# Fitting a nanobody to a FeS cluster biogenesis protein

A site that mixes aromatic side chains, acidic residues and a glycine-rich loop poses an awkward chemical problem. A binder has to cover the nonpolar surface without burying unpaired charges, and the glycines offer little to hold except backbone. The target here is a FeS cluster biogenesis domain-containing protein from Bacillaceae, possibly just one domain of it, and the binder is a nanobody.

Target sequence: MDLTITDNAAGLYKKEMNLADGDALRLYVRVGGIGSGGFSAGVTKELPEGTYMTKESGGITFCISEDDEWYFDGMTIDFNQDLGEVQFTNPKIEDVTNPRGQ

Starting nanobody: EVQLVESGGGVVQPGRSLRLSCAASGFTLSEHLMHWVRQAPGKGLEWIGNIWTDGSTYYNPSLKSLVTISRDDSTNTLYLQMNSLRAEDTAIYYCARNDSPTPVTWGGFEIQLSWGKGTLVTVSS

The two are predicted to dock like this:
Amino acid sequence: MDLTITDNAAGLYKKEMNLADGDALRLYVRVGGIGSGGFSAGVTKELPEGTYMTKESGGITFCISEDDEWYFDGMTIDFNQDLGEVQFTNPKIEDVTNPRGQ
Amino acid sequence: EVQLVESGGGVVQPGRSLRLSCAASGFTLSEHLMHWVRQAPGKGLEWIGNIWTDGSTYYNPSLKSLVTISRDDSTNTLYLQMNSLRAEDTAIYYCARNDSPTPVTWGGFEIQLSWGKGTLVTVSS
């Protein structure tokens, strides 16, 4: 799985979730989250059941279960300090959703 | 315009099988990532699985042994095969097209969906 979590993003999650070095964090997909009409990323300290992969960043172990790979594979998660925003980009998903409404 | 119309719902007895259809118009189904999602009475939305443009499928592991997603490109139709239906499978079933994501969202990455109207499946004796 090709996932990038920058040190800036990991640092933000570490602070926001009150984590220490060596702590683990699960990234997962939820439907009906932000905006109520689509898929969004969720974050939790609960580790996945079953098969999962890990990514290390900023001293944090990020865990993604096999059934969520479709969403996170090809993704970059970064924190834009200038805007104060977490930025998610995934060219694989953008390609499969174009063109919009046509 | 983009339209998704599910059909094949109804009342079925426990243990039976049912195939739902999702007829797509206004776009080519095989060019988009497509999902099935359900909502049981009084519950939140539950993702069932998806099918990618290359035909690859991913499933909710709690449902993986009971469901199969397929696509007929010649009729522009998406299918959900459900087996060994249980009372807990009673829900409104939606097909959804994966639309362009919002690359930056507050607190996350959000994929927008174009939703079908839904079809009700009731599993009852």

None of these nanobodies has been made or assayed, so all structures and binding effects are predictions. Numbering runs sequentially along each chain, with no antibody scheme. Each candidate is built on and compared with the reference, meaning the best design so far. At first that is the starting nanobody, which has no reliably modelled position on the target.

## L33->Y

With L33->Y in CDR1, the candidate underperforms in silico. Tyrosine replaces a branched aliphatic side chain with a larger ring and a hydroxyl. Neither version docks convincingly, so contacts cannot explain the result, and leucine stays.

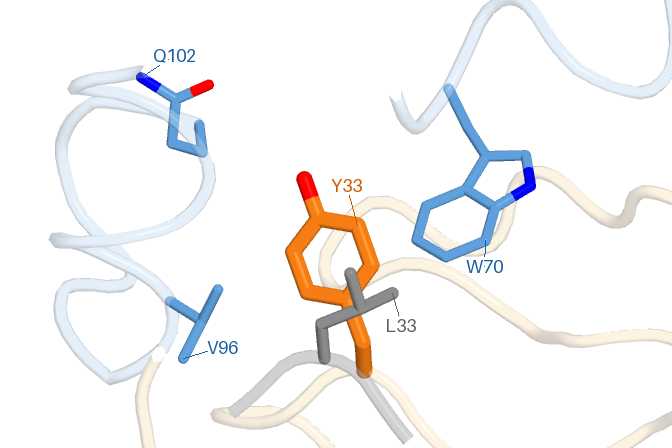
L33->Y, with the old side chain in gray, the new one in orange, and target W70, V96 and Q102 in blue. These views use one predicted model apiece and draw its polar contacts as dashes; the description keeps to bonds found in a majority of the models.

## P101->K

Predicted affinity decreases with P101->K in CDR3. Lysine frees the backbone from proline's ring and adds a long, positively charged side chain. The binding mode remains unresolved, and the mutation is dropped.

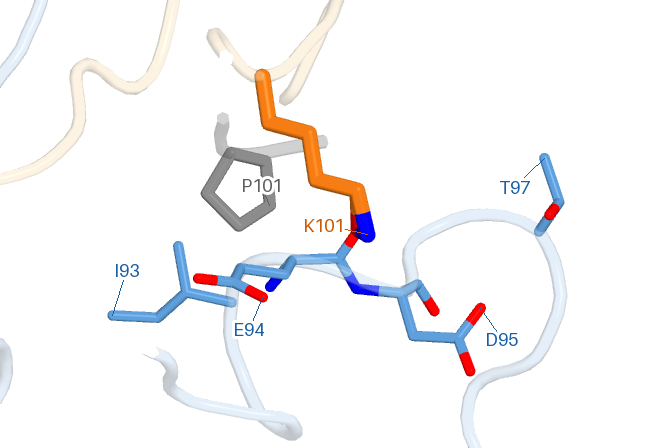
P101->K with target I93, E94, D95 and T97.

## N50->V

N50->V in CDR2 is expected to hurt. Valine gives up asparagine's ability to form side-chain hydrogen bonds, but without a dependable pose there is no telling whether that matters. The reference is unchanged.

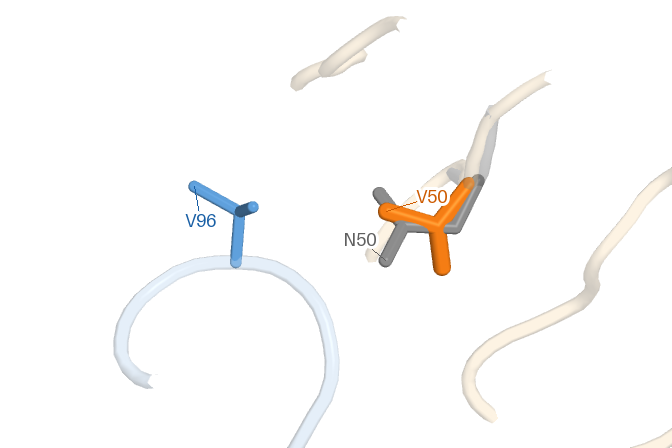
N50->V with target V96, the old binder overlaid on the new pose.

## P103->T and G107->F

Together, the CDR3 mutations P103->T and G107->F give lower predicted affinity. One relaxes a backbone constraint, while the other puts a bulky ring on a flexible position. The docking is still uncertain and neither mutation can be blamed individually, so the pair is set aside.

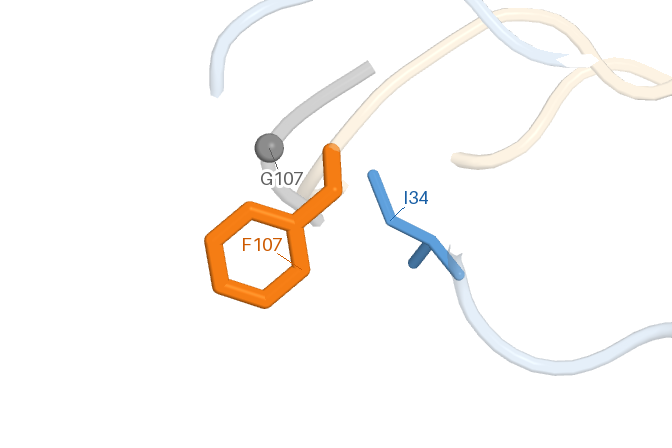
G107->F with target I34.

## P101->A

Predicted affinity increases with P101->A, and this candidate becomes the reference. The nanobody now takes a well-defined pose, although A101 itself only grazes target I93 and T97. Since lysine also removes the proline yet fares worse, the loop may need both backbone freedom and a small side chain here.

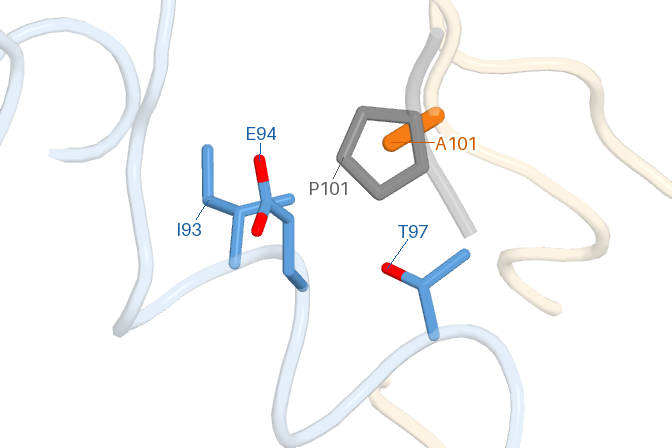
P101->A with target I93, E94 and T97.

## W106->P

W106->P in CDR3 leaves predicted affinity about the same. The tryptophan rests against target V86, whereas proline finds no consistent partner. That contact apparently contributes little in this pose, and the reference keeps W106.

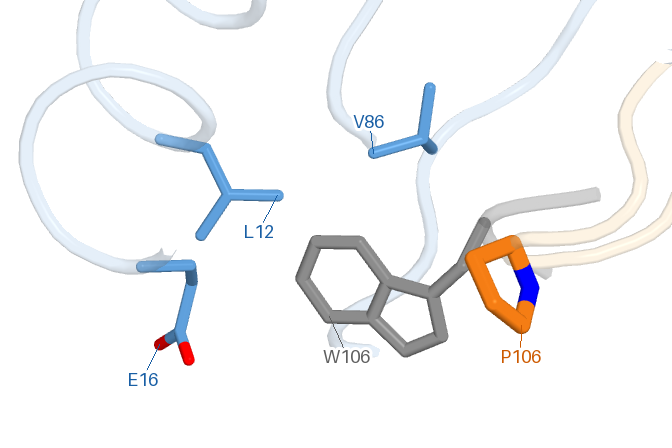
W106->P with target L12, E16 and V86.

## F109->Q

The CDR3 mutation F109->Q underperforms in silico and is discarded. Binder F109 lies among target Y71, M75, F88, T89, N90 and E94, with a backbone hydrogen bond to Y71. With glutamine, the complex loses its defined pose. A polar amide is probably a poor substitute for a ring among these aromatic and methionine side chains.

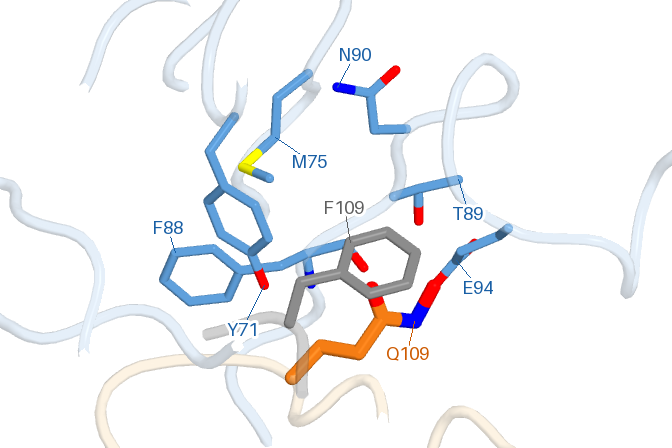
F109->Q with target Y71, M75, F88, T89, N90 and E94.

## W52->F

With W52->F in CDR2, the candidate outperforms the reference in silico and replaces it. Both rings contact target W70 and I93, but phenylalanine trades target V96 for K92.

Elsewhere, binder Y58 gains a hydrogen bond to target D73, and binder E110 meets target S40. Binder H32 leaves target P99, while binder L33 and N98 lose hydrogen bonds to target V96 and T97, respectively. The smaller ring seems to let the nanobody settle differently, relying less on the target's C-terminal tail.

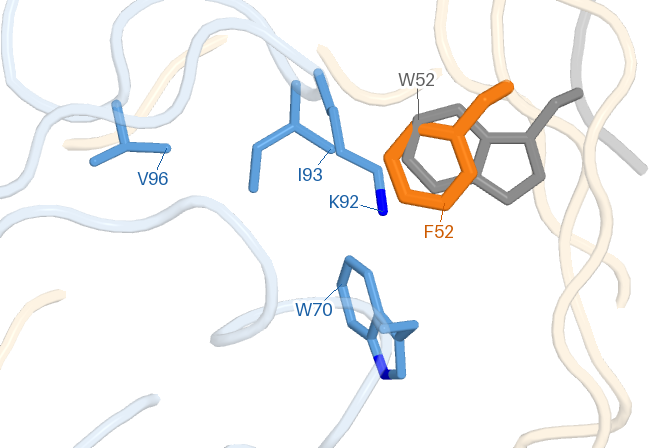
W52->F with target W70, K92, I93 and V96.

## W106->P with F52 in place

Repeating W106->P on this reference makes no appreciable difference to predicted affinity. Tryptophan now lies against target Y13 and E16. Proline holds neither, and binder E110 also loses target S40. Loop stiffening might offset the lost packing, but the contacts alone do not explain the tie. W106 stays.

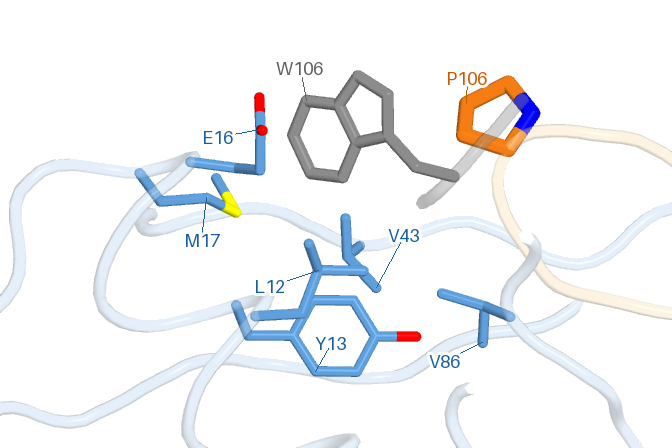
W106->P with target L12, Y13, E16, M17, V43 and V86.

## L33->F and W106->Y

Combining L33->F with W106->Y is expected to hurt, and neither is kept. In the reference, binder L33 touches target W70, and binder W106 covers target Y13 and E16. The candidate cannot be placed reliably. Position 33 is the likelier cause, since tyrosine there also fares worse and position 106 tolerates even proline, but the pair cannot settle that.

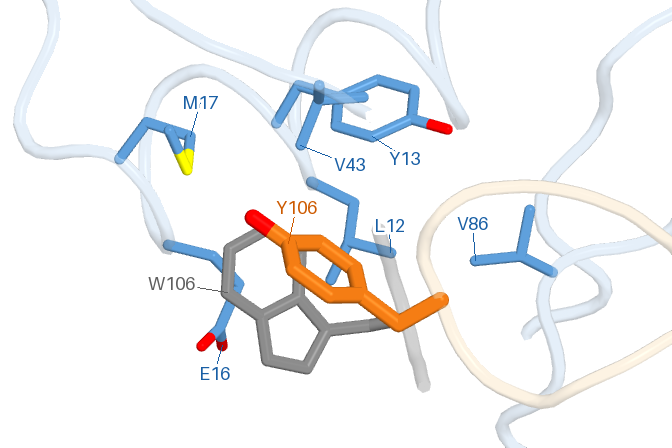
W106->Y with target L12, Y13, E16, M17, V43 and V86.

## F109->Y

F109->Y performs on a par with the reference in silico. Either ring sits against target Y71 and F88, although the candidate loses the contact between binder E110 and target S40. Together with the glutamine result, this suggests that the ring matters and the hydroxyl is merely tolerated. F109 remains.

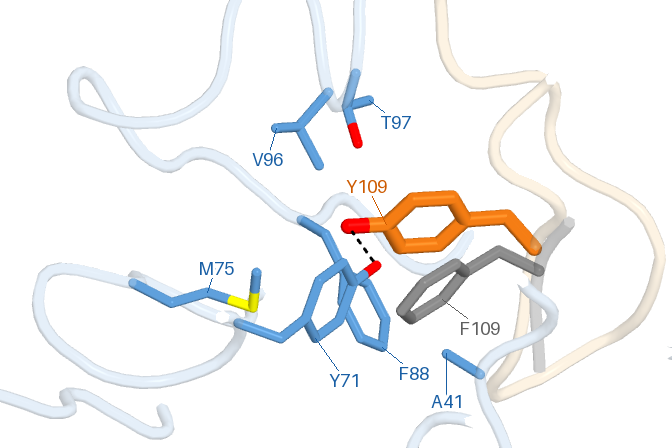
F109->Y with target A41, Y71, M75, F88, V96 and T97.

## G107->F and F109->Y

Predicted affinity is essentially unchanged when G107->F accompanies F109->Y. Where glycine skims target A41 and G42, F107 presses against both and reaches target Y13. Binder Y109 retains its aromatic neighbours, adds target M75 and E94, and forms hydrogen bonds with target Y71, E94 and the backbone of F88 and N90.

Binder framework residues L45 and Y94 also meet target I34, while binder E110 loses target S40. The cost of stripping water from polar groups may cancel the richer contacts. Neither mutation is adopted here.

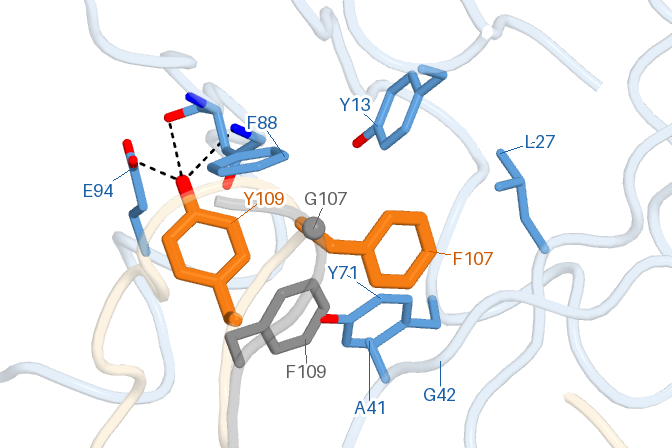
G107->F and F109->Y with target residues including Y13, A41, G42, Y71, F88 and E94, the old binder overlaid on the new pose.

## G108->Q

G108->Q in CDR3 is expected to help, and it is carried forward. Glycine makes only glancing contact with target A41 and F88, and glutamine is similarly light on target Y28, A41, G42 and V43.

The clearer changes are nearby. Binder V104 and E110 now meet target I34, and E110 hydrogen-bonds to the backbone of target G37 while leaving S40. Binder F109 loses its packing with target Y71. Replacing glycine plausibly reshapes CDR3 to engage the target's glycine-rich loop.

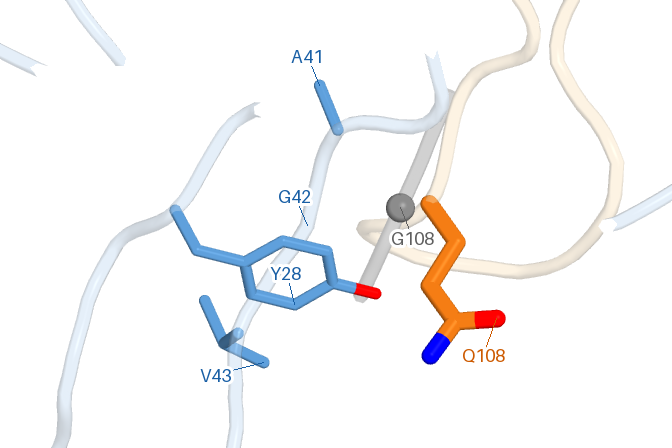
G108->Q with target Y28, A41, G42 and V43.

## P103->T and G107->F with Q108 in place

On this reference, P103->T plus G107->F gives higher predicted affinity, and both are kept. Binder P103 only brushes target P99, and threonine has no lasting contact. At binder position 107, faint contacts with target A41, G42 and V43 give way to a ring packed against V43.

That hydrophobic contact could explain the gain, but so could a loop freed of proline. The same pair underperforms on the starting nanobody, so its value appears to depend on the mutations acquired since.

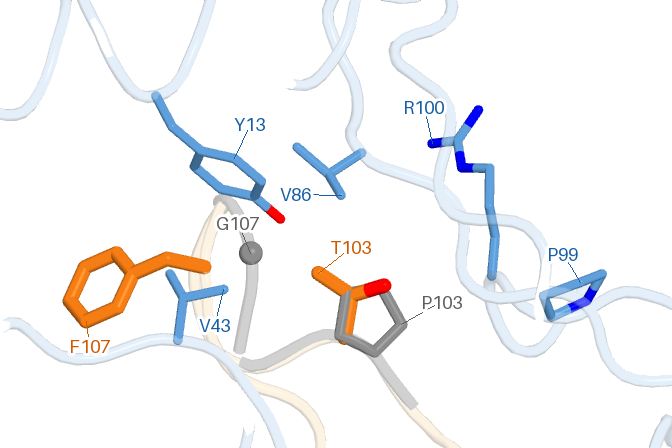
P103->T and G107->F with target Y13, V43, V86, P99 and R100.

## L33->W

Predicted affinity decreases sharply with L33->W, so leucine is retained. Binder L33 fits against target W70 and I93, whereas the tryptophan candidate has no trustworthy pose. Every candidate with an aromatic residue here fares worse, which suggests too little room for a ring.

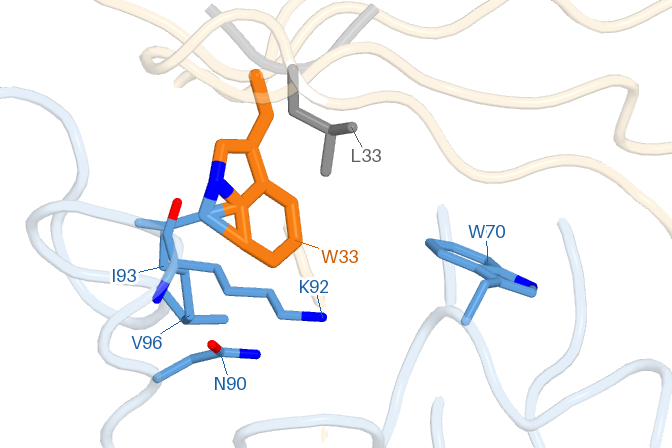
L33->W with target W70, N90, K92, I93 and V96.

## F52->W

The reversion F52->W underperforms by a wide margin in silico. Phenylalanine nestles against target W70, K92 and I93, and restoring tryptophan leaves the docking uncertain. The swap favors phenylalanine in both directions, probably because the larger indole does not suit this seating of the nanobody. F52 stays.

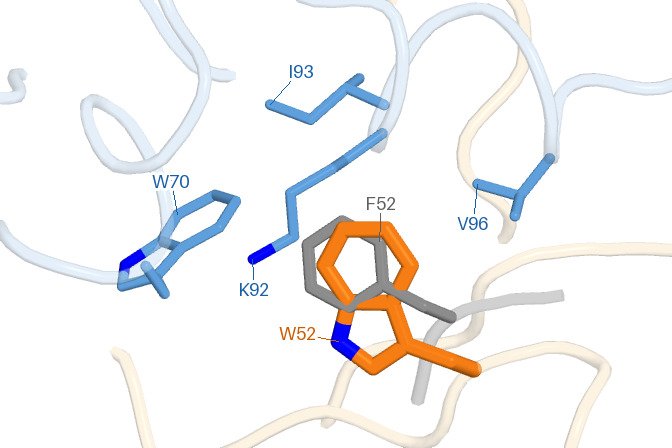
F52->W with target W70, K92, I93 and V96.

## I111->V

With I111->V in CDR3, predicted affinity is much lower, and the reference stands. Valine preserves both the backbone hydrogen bond with target F39 and the packing against target F39 and Y71. Binder F109 gains contact with target A41, while binder Q108 loses a hydrogen bond that it makes to target Y28 in the current reference. A side chain one carbon smaller may fill the space less well, but these modest changes do not explain so large a drop.

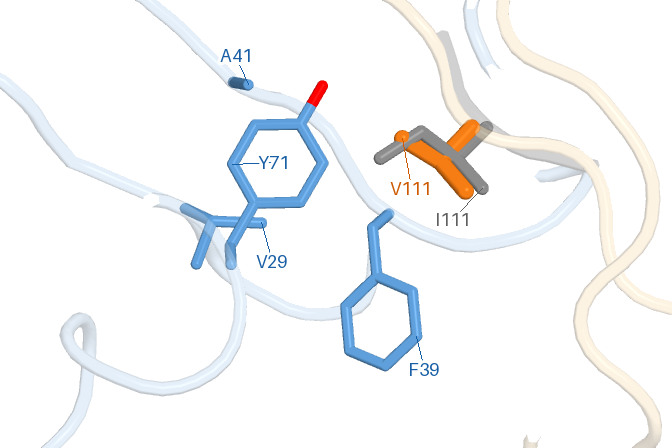
I111->V with target V29, F39, A41 and Y71.

## S100->T

S100->T in CDR3 is expected to neither help nor hurt. Both residues make only marginal contact with target D95, so the extra methyl group probably has little to act on. Serine is kept.

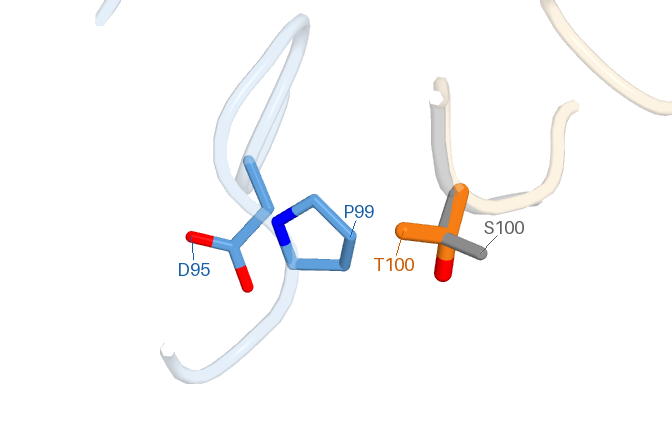
S100->T with target D95 and P99.

## The design with W52->F, P101->A, P103->T, G107->F and G108->Q

The best design overall carries these five mutations. It far outperforms the starting nanobody in silico, and its interface is modelled with confidence.

Final nanobody: EVQLVESGGGVVQPGRSLRLSCAASGFTLSEHLMHWVRQAPGKGLEWIGNIFTDGSTYYNPSLKSLVTISRDDSTNTLYLQMNSLRAEDTAIYYCARNDSATTVTWFQFEIQLSWGKGTLVTVSS

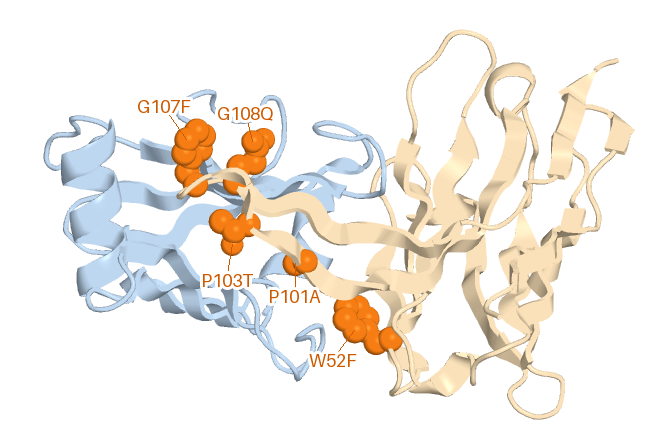
The whole final complex, with the target in pale blue, the binder in pale orange and the side chains that differ from the start as orange spheres.

## What this target wants from a binder

The predictions favor a CDR3 that pairs with the target's backbone. Binder F109, I111 and L113 form main-chain hydrogen bonds with target A41, F39 and G37, respectively, while binder E110, Q112 and framework W115 hydrogen-bond to the glycine-rich loop. Side chains matter along this stretch too. Binder position 109 favors an aromatic ring against target F88, and position 111 favors isoleucine against target F39 and Y71.

A second patch centers on target W70, which is surrounded by binder L33, H35, W47, F52 and Y58, with Y58 also hydrogen-bonding to target D73 and K92. Moderate size is preferred at the two contacts varied here, with leucine at 33 and phenylalanine at 52. Binder V37, L45 and W115 add hydrophobic cover for target V31.

Elsewhere in the binder's CDR3, the models favor alanine at 101 and glutamine at 108, which reaches target Y28. T103 and F107 are favored as a pair in the design that already carries the other mutations. Position 100 accepts serine or threonine, and 106 tolerates proline in both backgrounds tried, despite the packing its tryptophan provides.

The predictions argue against aromatic residues at binder position 33, tryptophan at 52, glutamine at 109 and valine at 111. Valine at 50 and lysine at 101 are also disfavored, though both are tried only on the poorly defined starting complex. Added contacts do not always raise predicted affinity, so each mutation is best judged in the design that will carry it.